# Fitting a nanobody to a charged strand edge

An exposed protein strand poses a mixed chemical problem. Its backbone offers hydrogen bonds, but a binder must also accommodate the side chains around it, which here include lysines, a glutamate and a small hydrophobic patch. The site belongs to the prophage CP4-57 regulatory protein from Haemophilus, and the binder is a nanobody (VHH).

Target sequence: MPDKTTTPSNDTEQAPRFLRRKSTAERLGVSLTTLDDWRNPKAKRYRPDFPKAIKVANGATCFLESEINAYVLKLANECRVS

Starting nanobody: EVQLLESGGGEVQPGGSLRLSCAASGFTSSFQLDHWYRQAPGKQREWVSTIDNGGTTRYASSVKGRFTISRDNAKNTLYLQMSSLRAEDTAVYYCAKLEDSPSGNERELYWGQGTLVTVKP

This is the structural model for those sequences.
Amino acid sequence: MPDKTTTPSNDTEQAPRFLRRKSTAERLGVSLTTLDDWRNPKAKRYRPDFPKAIKVANGATCFLESEINAYVLKLANECRVS
Amino acid sequence: EVQLLESGGGEVQPGGSLRLSCAASGFTSSFQLDHWYRQAPGKQREWVSTIDNGGTTRYASSVKGRFTISRDNAKNTLYLQMSSLRAEDTAVYYCAKLEDSPSGNERELYWGQGTLVTVKP
């Protein structure tokens, strides 16, 4: 009902969380090398749909948790037998 | 050159209102997420609100119903309308903008310098 005033309140709203490379790889169930290959356009295992990394203070490489969590579901679907 | 400049802070009595602005310049791509954070004296920086490029808004439970995040894309300016202000809202408020890097292979989180909001009895 986009033409009426609505206040959705059904989720607990949380700060955006950033995950470091190690935590991201662990969440995805892959090695750091695989994670780095998934992000690298020159790698054979490159995944153009993989969430872009975020560079934060001190140059650290992070990922947005919500995007990584969505990608976990995508990987689960790839493991299905048709 | 990328710059974020907050303004609109000041002193206000409890129950009062303020509107913060964050003017952005030097960005060459569309924003992905724009945020407000705040830091009270002696405390760690805490998240206040986020708006995404589709206009979906999110709020910390401590400010939900009292604060409204919005964005004027033509002016490249982020706003935080604060109402029903309380002493615990006293803090330096920072805007932050998530943007693609020039290479397009990663993103960066850019921060402003902050604007002070003081809620006094």

All structures and binding effects described here are inferred by computation, and none has been observed in an experiment. Numbering is sequential along each chain, with no antibody scheme, and mutations are always in the binder.

In the starting model, the binder's CDR3 loop runs along target residues K52 to K55 and reaches target F18 and E67. Binder H35, W47, Y59 and K64 meet a separate target loop, E13 to P16. Each trial modifies the current lead, the best design so far, and is compared with it.

## CDR3 along the target strand

Trial 1 combines D100L and R107Y, and predicted affinity decreases sharply. In the starting design, binder D100 forms a salt bridge with target K52. Binder R107 forms one with target E67, lies against target K52 and I54, and hydrogen-bonds to the target backbone at K52, A53 and K55. The variant loses both charges and has no reliable modelled pose, though the trial cannot divide the blame.

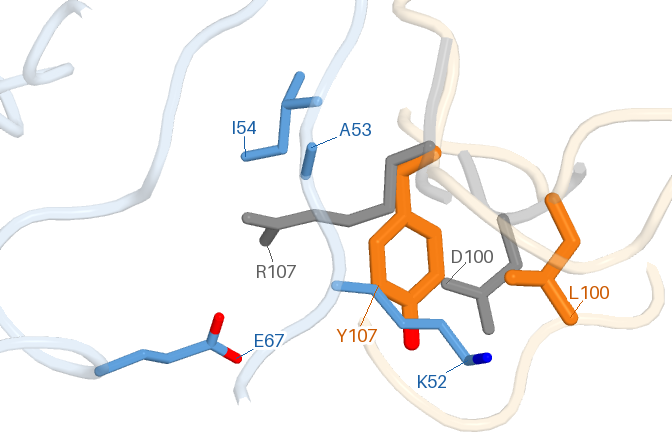
R107Y and D100L near target K52, A53, I54 and E67, with old side chains in gray, new ones in orange and target residues in blue. The close-ups each come from a single predicted structure, whose polar contacts are dashed; the discussion ignores those that don't recur across predictions.

In trial 2, L109A underperforms in silico. Binder L109 rests against the ring of target F18, and alanine is probably too short to cover the surface there. That remains an inference, since the variant cannot be placed on the target with confidence.

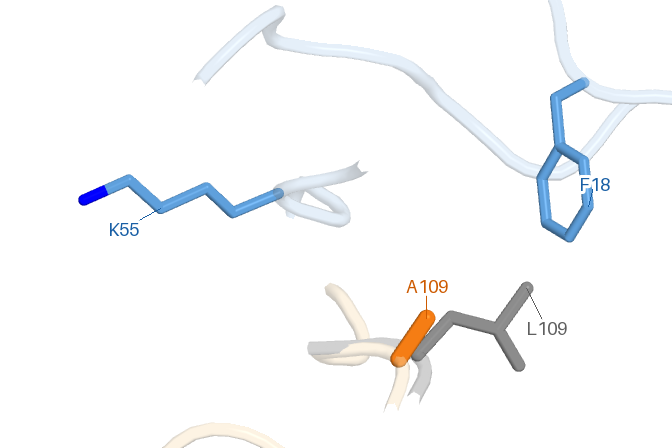
L109A laid onto the earlier design's pose, with target F18 and K55.

Trial 3 makes L98I, and predicted affinity increases. The leucine contacts target I54, whereas the isoleucine touches both I54 and F18. Moving the side chain's branch closer to the backbone seems to suit this hydrophobic patch. Elsewhere, binder L109 gains contact with target V56, while binder Y59 loses its backbone hydrogen bond to target E13. This variant becomes the current lead.

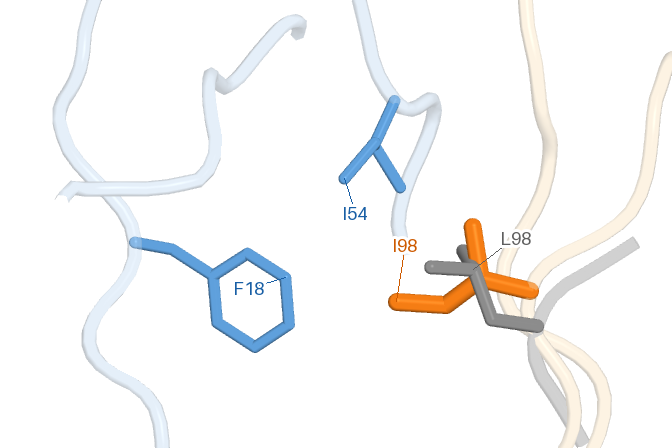
L98I beside target F18 and I54.

With L109Q in trial 4, predicted affinity is essentially unchanged. Glutamine gives up the leucine's contact with target V56 but keeps its backbone hydrogen bond to target K55, and binder T50 replaces W47 against target P16. Taken with the alanine result, this suggests that position 109 needs some length more than it needs a hydrophobic tip. The current lead keeps leucine.

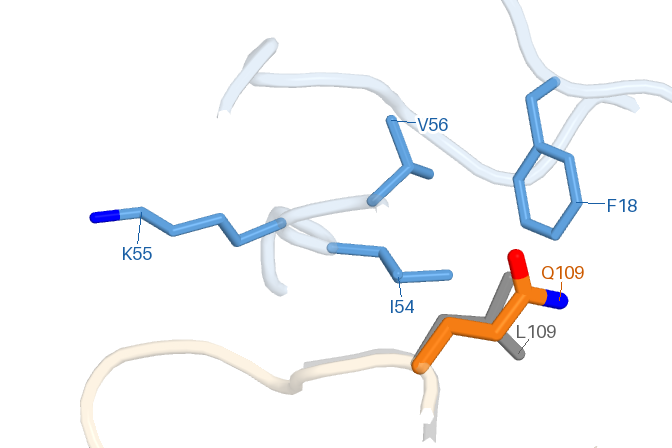
L109Q with target F18, I54, K55 and V56.

## Between target K52 and E67

Trial 5 introduces R107H, which underperforms by a wide margin in silico. The arginine stretches past target K52 and I54 to pair with target E67. Histidine is shorter and mostly uncharged at neutral pH, so it probably cannot do the same, and no dependable pose emerges.

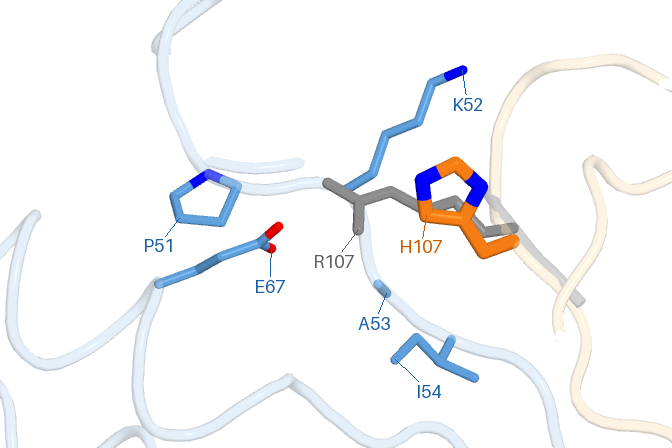
R107H with target P51, K52, A53, I54 and E67.

Trial 6 pairs I98T with R107G, and predicted affinity decreases steeply. Threonine puts a hydroxyl where isoleucine meets target F18 and I54, while glycine removes the side chain that reaches target E67. Either mutation could account for the uncertain placement of this variant.

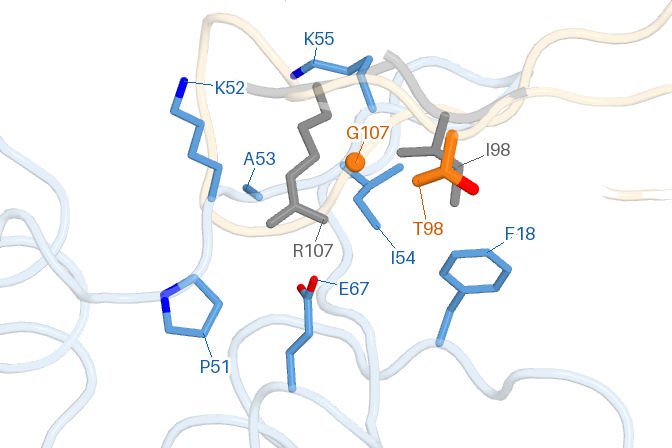
R107G and I98T laid onto the earlier design's pose, with target F18, P51 to K55 and E67.

R107K, in trial 7, brings a large decrease in predicted affinity. Lysine retains the positive charge that arginine presents to target E67, yet the variant finds no convincing pose. Charge alone appears insufficient: arginine's longer reach and its flat guanidinium group, with its array of hydrogen-bond donors, may both matter.

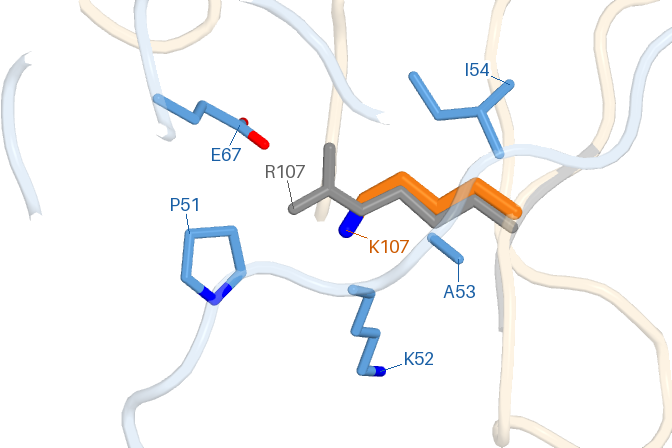
R107K among target P51, K52, A53, I54 and E67.

Trial 8 makes D100E together with R107K and strongly underperforms in silico. The charges that pair with target K52 and E67 are preserved, but their geometry changes and the pose is again unresolved. Because R107K is so damaging alone, this says little about glutamate at position 100.

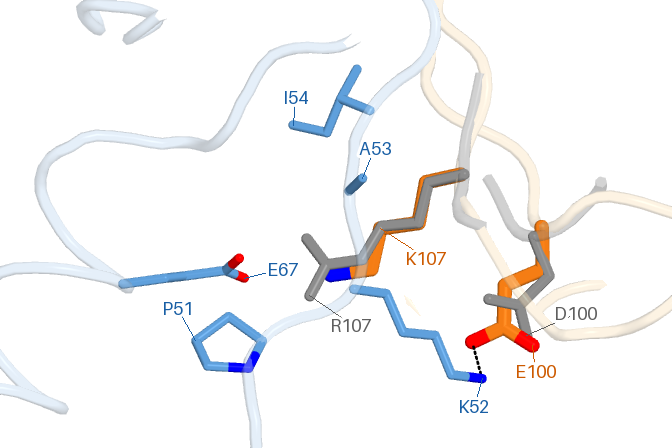
R107K and D100E with target P51 to I54 and E67.

## The rim and center of the site

In trial 9, N105Y outperforms the current lead in silico. The asparagine only grazes target K52, while the tyrosine settles against target P41. Aromatic rings often stack well on proline, a plausible source of the gain. Binder E106 loses its contact with target A53, but N105Y is carried forward alongside L98I.

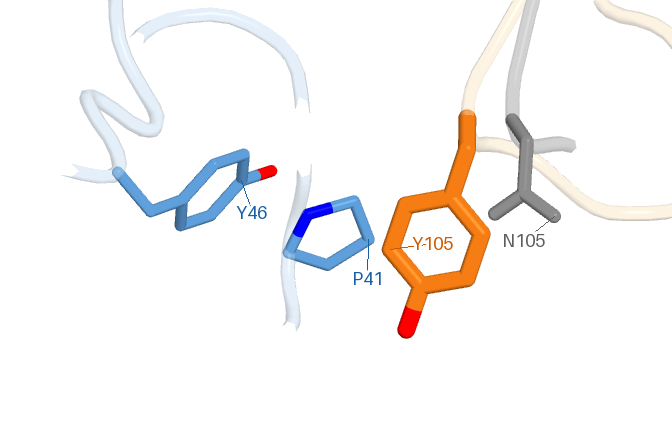
N105Y beside target P41 and Y46.

Trial 10 places N53S in CDR2, with no appreciable change in predicted affinity. Neither asparagine nor serine makes a lasting contact with the target, which fits the neutral result. Binder K64 gains contact with target E13, but the mutation is not kept.

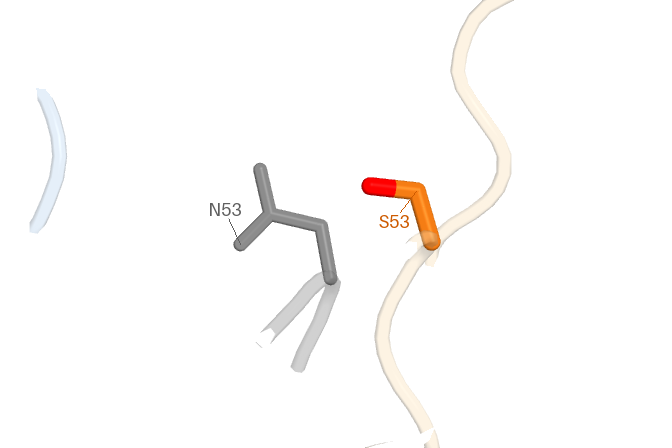
N53S, with no target residue close enough to be drawn.

Y105N and R107Y come together in trial 11, and predicted affinity decreases greatly. The variant gives up both the ring against target P41 and the salt bridge to target E67, and it has no trustworthy pose. Both losses may contribute.

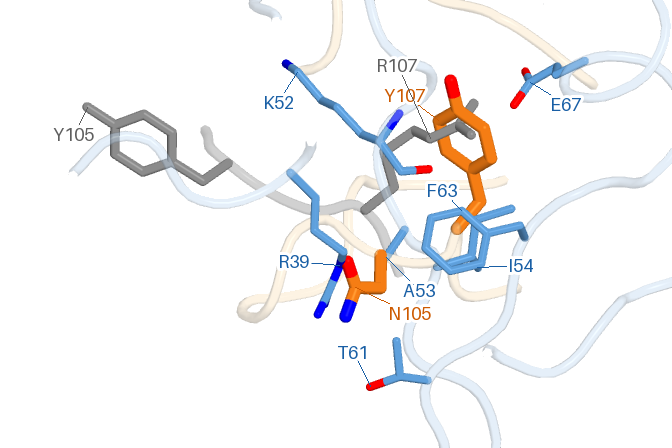
R107Y and Y105N laid onto the earlier design's pose, with target residues including R39, K52, I54 and E67.

Trial 12 tests R107Y alone, and it too underperforms heavily in silico. Even with binder Y105 present, the complex cannot be modelled with confidence. Tyrosine has bulk to offer target K52 and I54 but no positive charge for target E67, so size seems a poor substitute for arginine's chemistry.

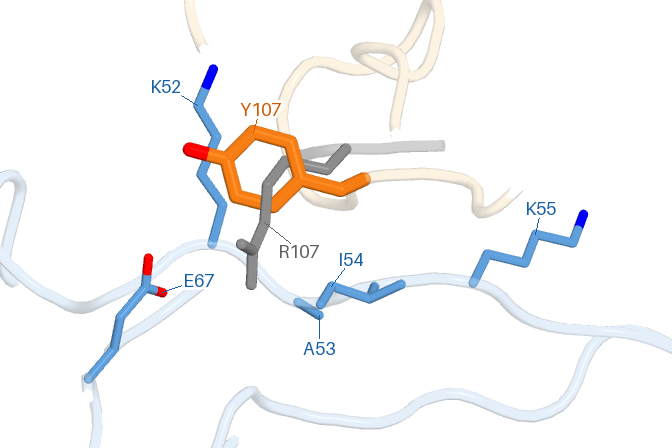
R107Y with target K52 to K55 and E67.

## Around target P16, F18 and P41

Trial 13 combines R58Y and I98V, and the decrease in predicted affinity is large. Binder R58 forms a salt bridge with target D11, which the tyrosine trades for contact with target P16. Binder H35 and W47 lose their hold on that proline as binder T50 gains one. Meanwhile valine, a carbon smaller than isoleucine, keeps target I54 but loses F18. The cost could come from either site.

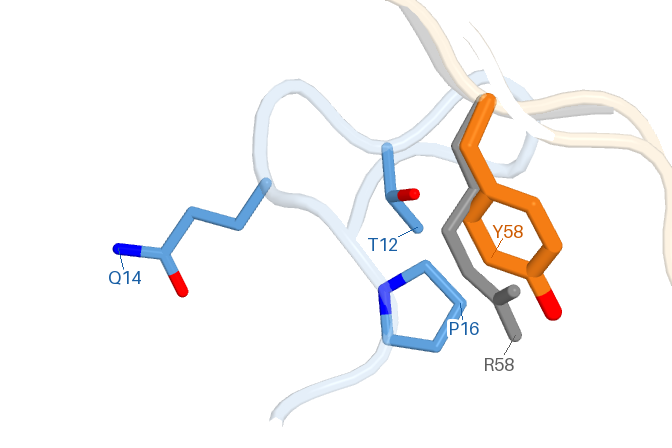
R58Y with the old binder laid onto the new pose, showing target T12, Q14 and P16.

The S103E and Y105N variant of trial 14 underperforms in silico. Position 103 has no stable target contact before or after. At 105, asparagine merely brushes target P41 and K52, and binder L109 also loses target V56. The result agrees with the benefit of tyrosine in trial 9, although an effect of the added glutamate cannot be excluded.

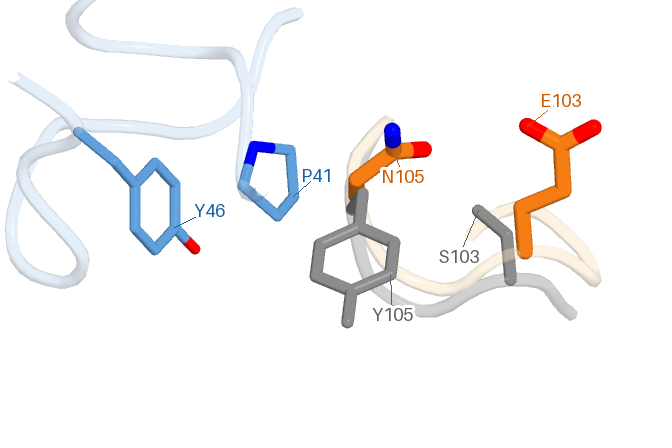
Y105N and S103E with target P41 and Y46.

With I98M in trial 15, predicted affinity decreases sharply. Methionine still touches target F18 and I54. Binder L109 loses target V56, but binder L33 and T50 gain target P16, and binder K64 gains target E13, so the contacts do not readily explain so large a drop. A compact, branched side chain may simply fit better than a long, flexible one.

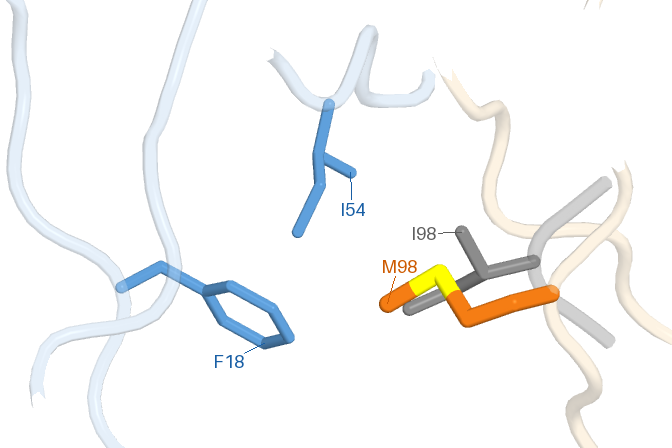
I98M beside target F18 and I54.

## Across the three CDR loops

Trial 16 makes L33I in CDR1, and predicted affinity stays about level. The leucine sits against target L64, whereas isoleucine only skims target L64 and E67. Close packing here seems to matter little, and the current lead is unchanged.

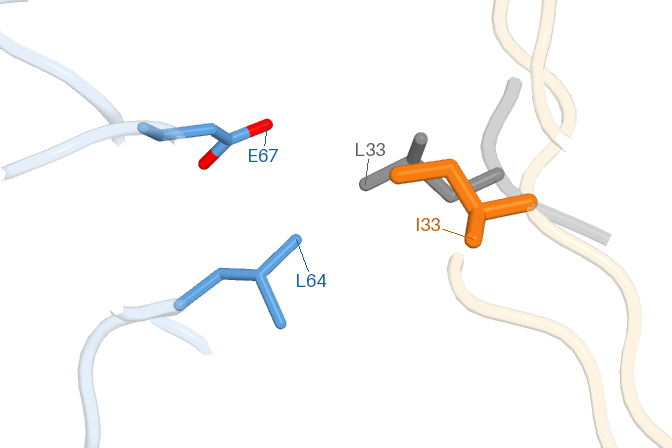
L33I near target L64 and E67.

Trial 17 brings in T28I, F31D, D52Y and E99T, and the combination outperforms in silico. None of the original residues contacts the target consistently, and of the replacements only Y52 reaches it, lightly touching target P16. Binder T50 also gains contact with that proline, as does binder K64 with target E13. The benefit may be indirect, and no single mutation can be credited. All four join the current lead.

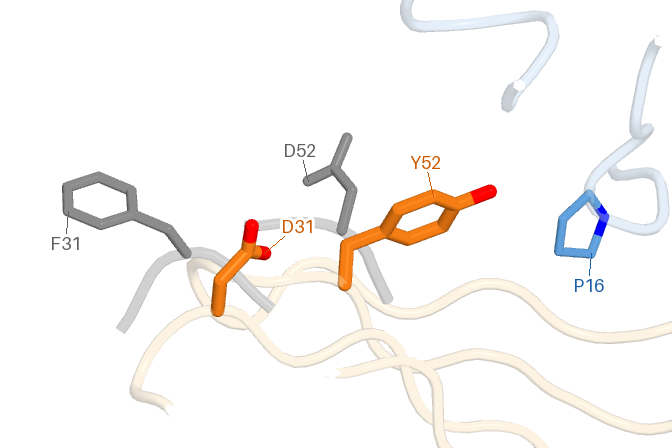
D52Y and F31D with target P16.

In trial 18, L33I, D100L, S101T and R107Y together decrease predicted affinity by a wide margin. Binder Y107 lies along target K52 to I54 and keeps the backbone hydrogen bonds to target A53 and K55, while binder L100 leans on target K52. However, the salt bridges from both positions are gone, as are the hydrogen bonds from binder 104 and 107 to target K52. Binder I33 makes only glancing contact with target L64, and T101 makes no steady contact. A new salt bridge between binder E106 and target K55 apparently fails to offset the losses.

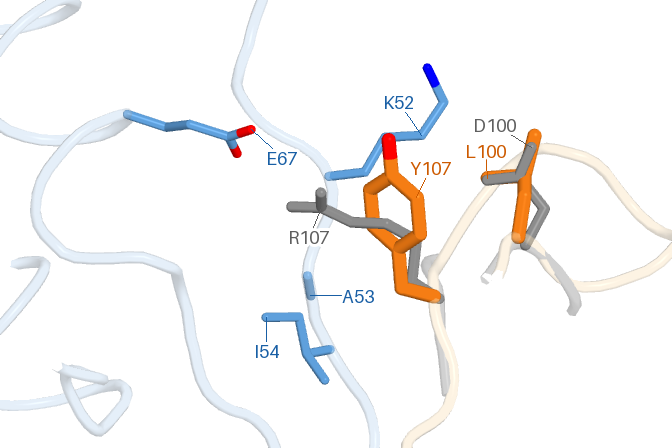
R107Y and D100L with target K52, A53, I54 and E67.

Trial 19 applies just L33I and S101T, and predicted affinity increases, so both are kept. The contacts do not explain why: position 33 loosens against target L64 and only grazes target E67, position 101 still has no steady partner, and binder T50 loses target P16. The comparison does place the damage in trial 18 with the D100L and R107Y pair.

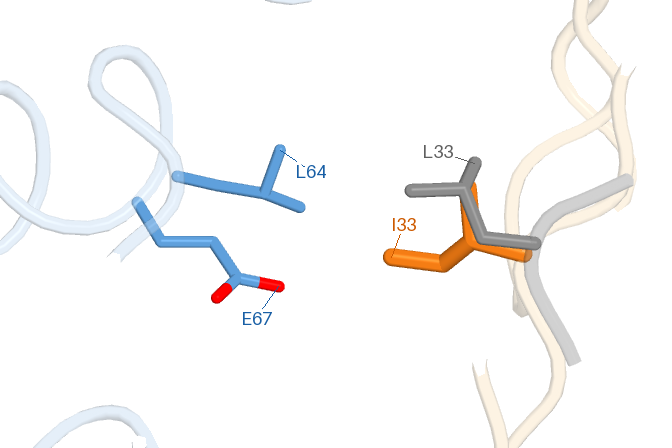
L33I with target L64 and E67.

## The interface as a whole

The best design comes from trial 19 and carries T28I, F31D, L33I, D52Y, L98I, E99T, S101T and N105Y. It far outperforms the starting nanobody in silico, and its interface is predicted with confidence.

Final nanobody: EVQLLESGGGEVQPGGSLRLSCAASGFISSDQIDHWYRQAPGKQREWVSTIYNGGTTRYASSVKGRFTISRDNAKNTLYLQMSSLRAEDTAVYYCAKITDTPSGYERELYWGQGTLVTVKP

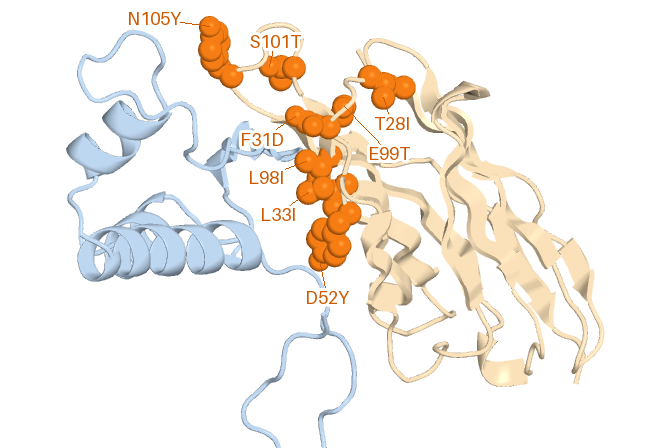
The final complex, with the target in pale blue, the binder in pale orange and side chains that differ from the start as orange spheres.

The predictions favor a CDR3 that pairs its backbone with target A53 and K55 and presents arginine at 107 to target E67. They favor isoleucine at binder 98, spanning target F18 and I54, and tyrosine at 105, which rests against target P41 and Y46 in the final model. Aspartate at 100 pairs with target K52 and is reasonable to keep, although it is never mutated alone. Position 109 accepts leucine or glutamine. Binder H35, W47, R58, Y59 and K64 cover the target's E13 to P16 loop, but their individual contributions are untested.

The predictions argue most strongly against replacing binder R107, even with lysine, and against methionine at 98. They also disfavor trimming 109 to alanine. At the center of this site, matching charge or hydrophobicity appears to help only when the side chain also has the shape and reach to fit.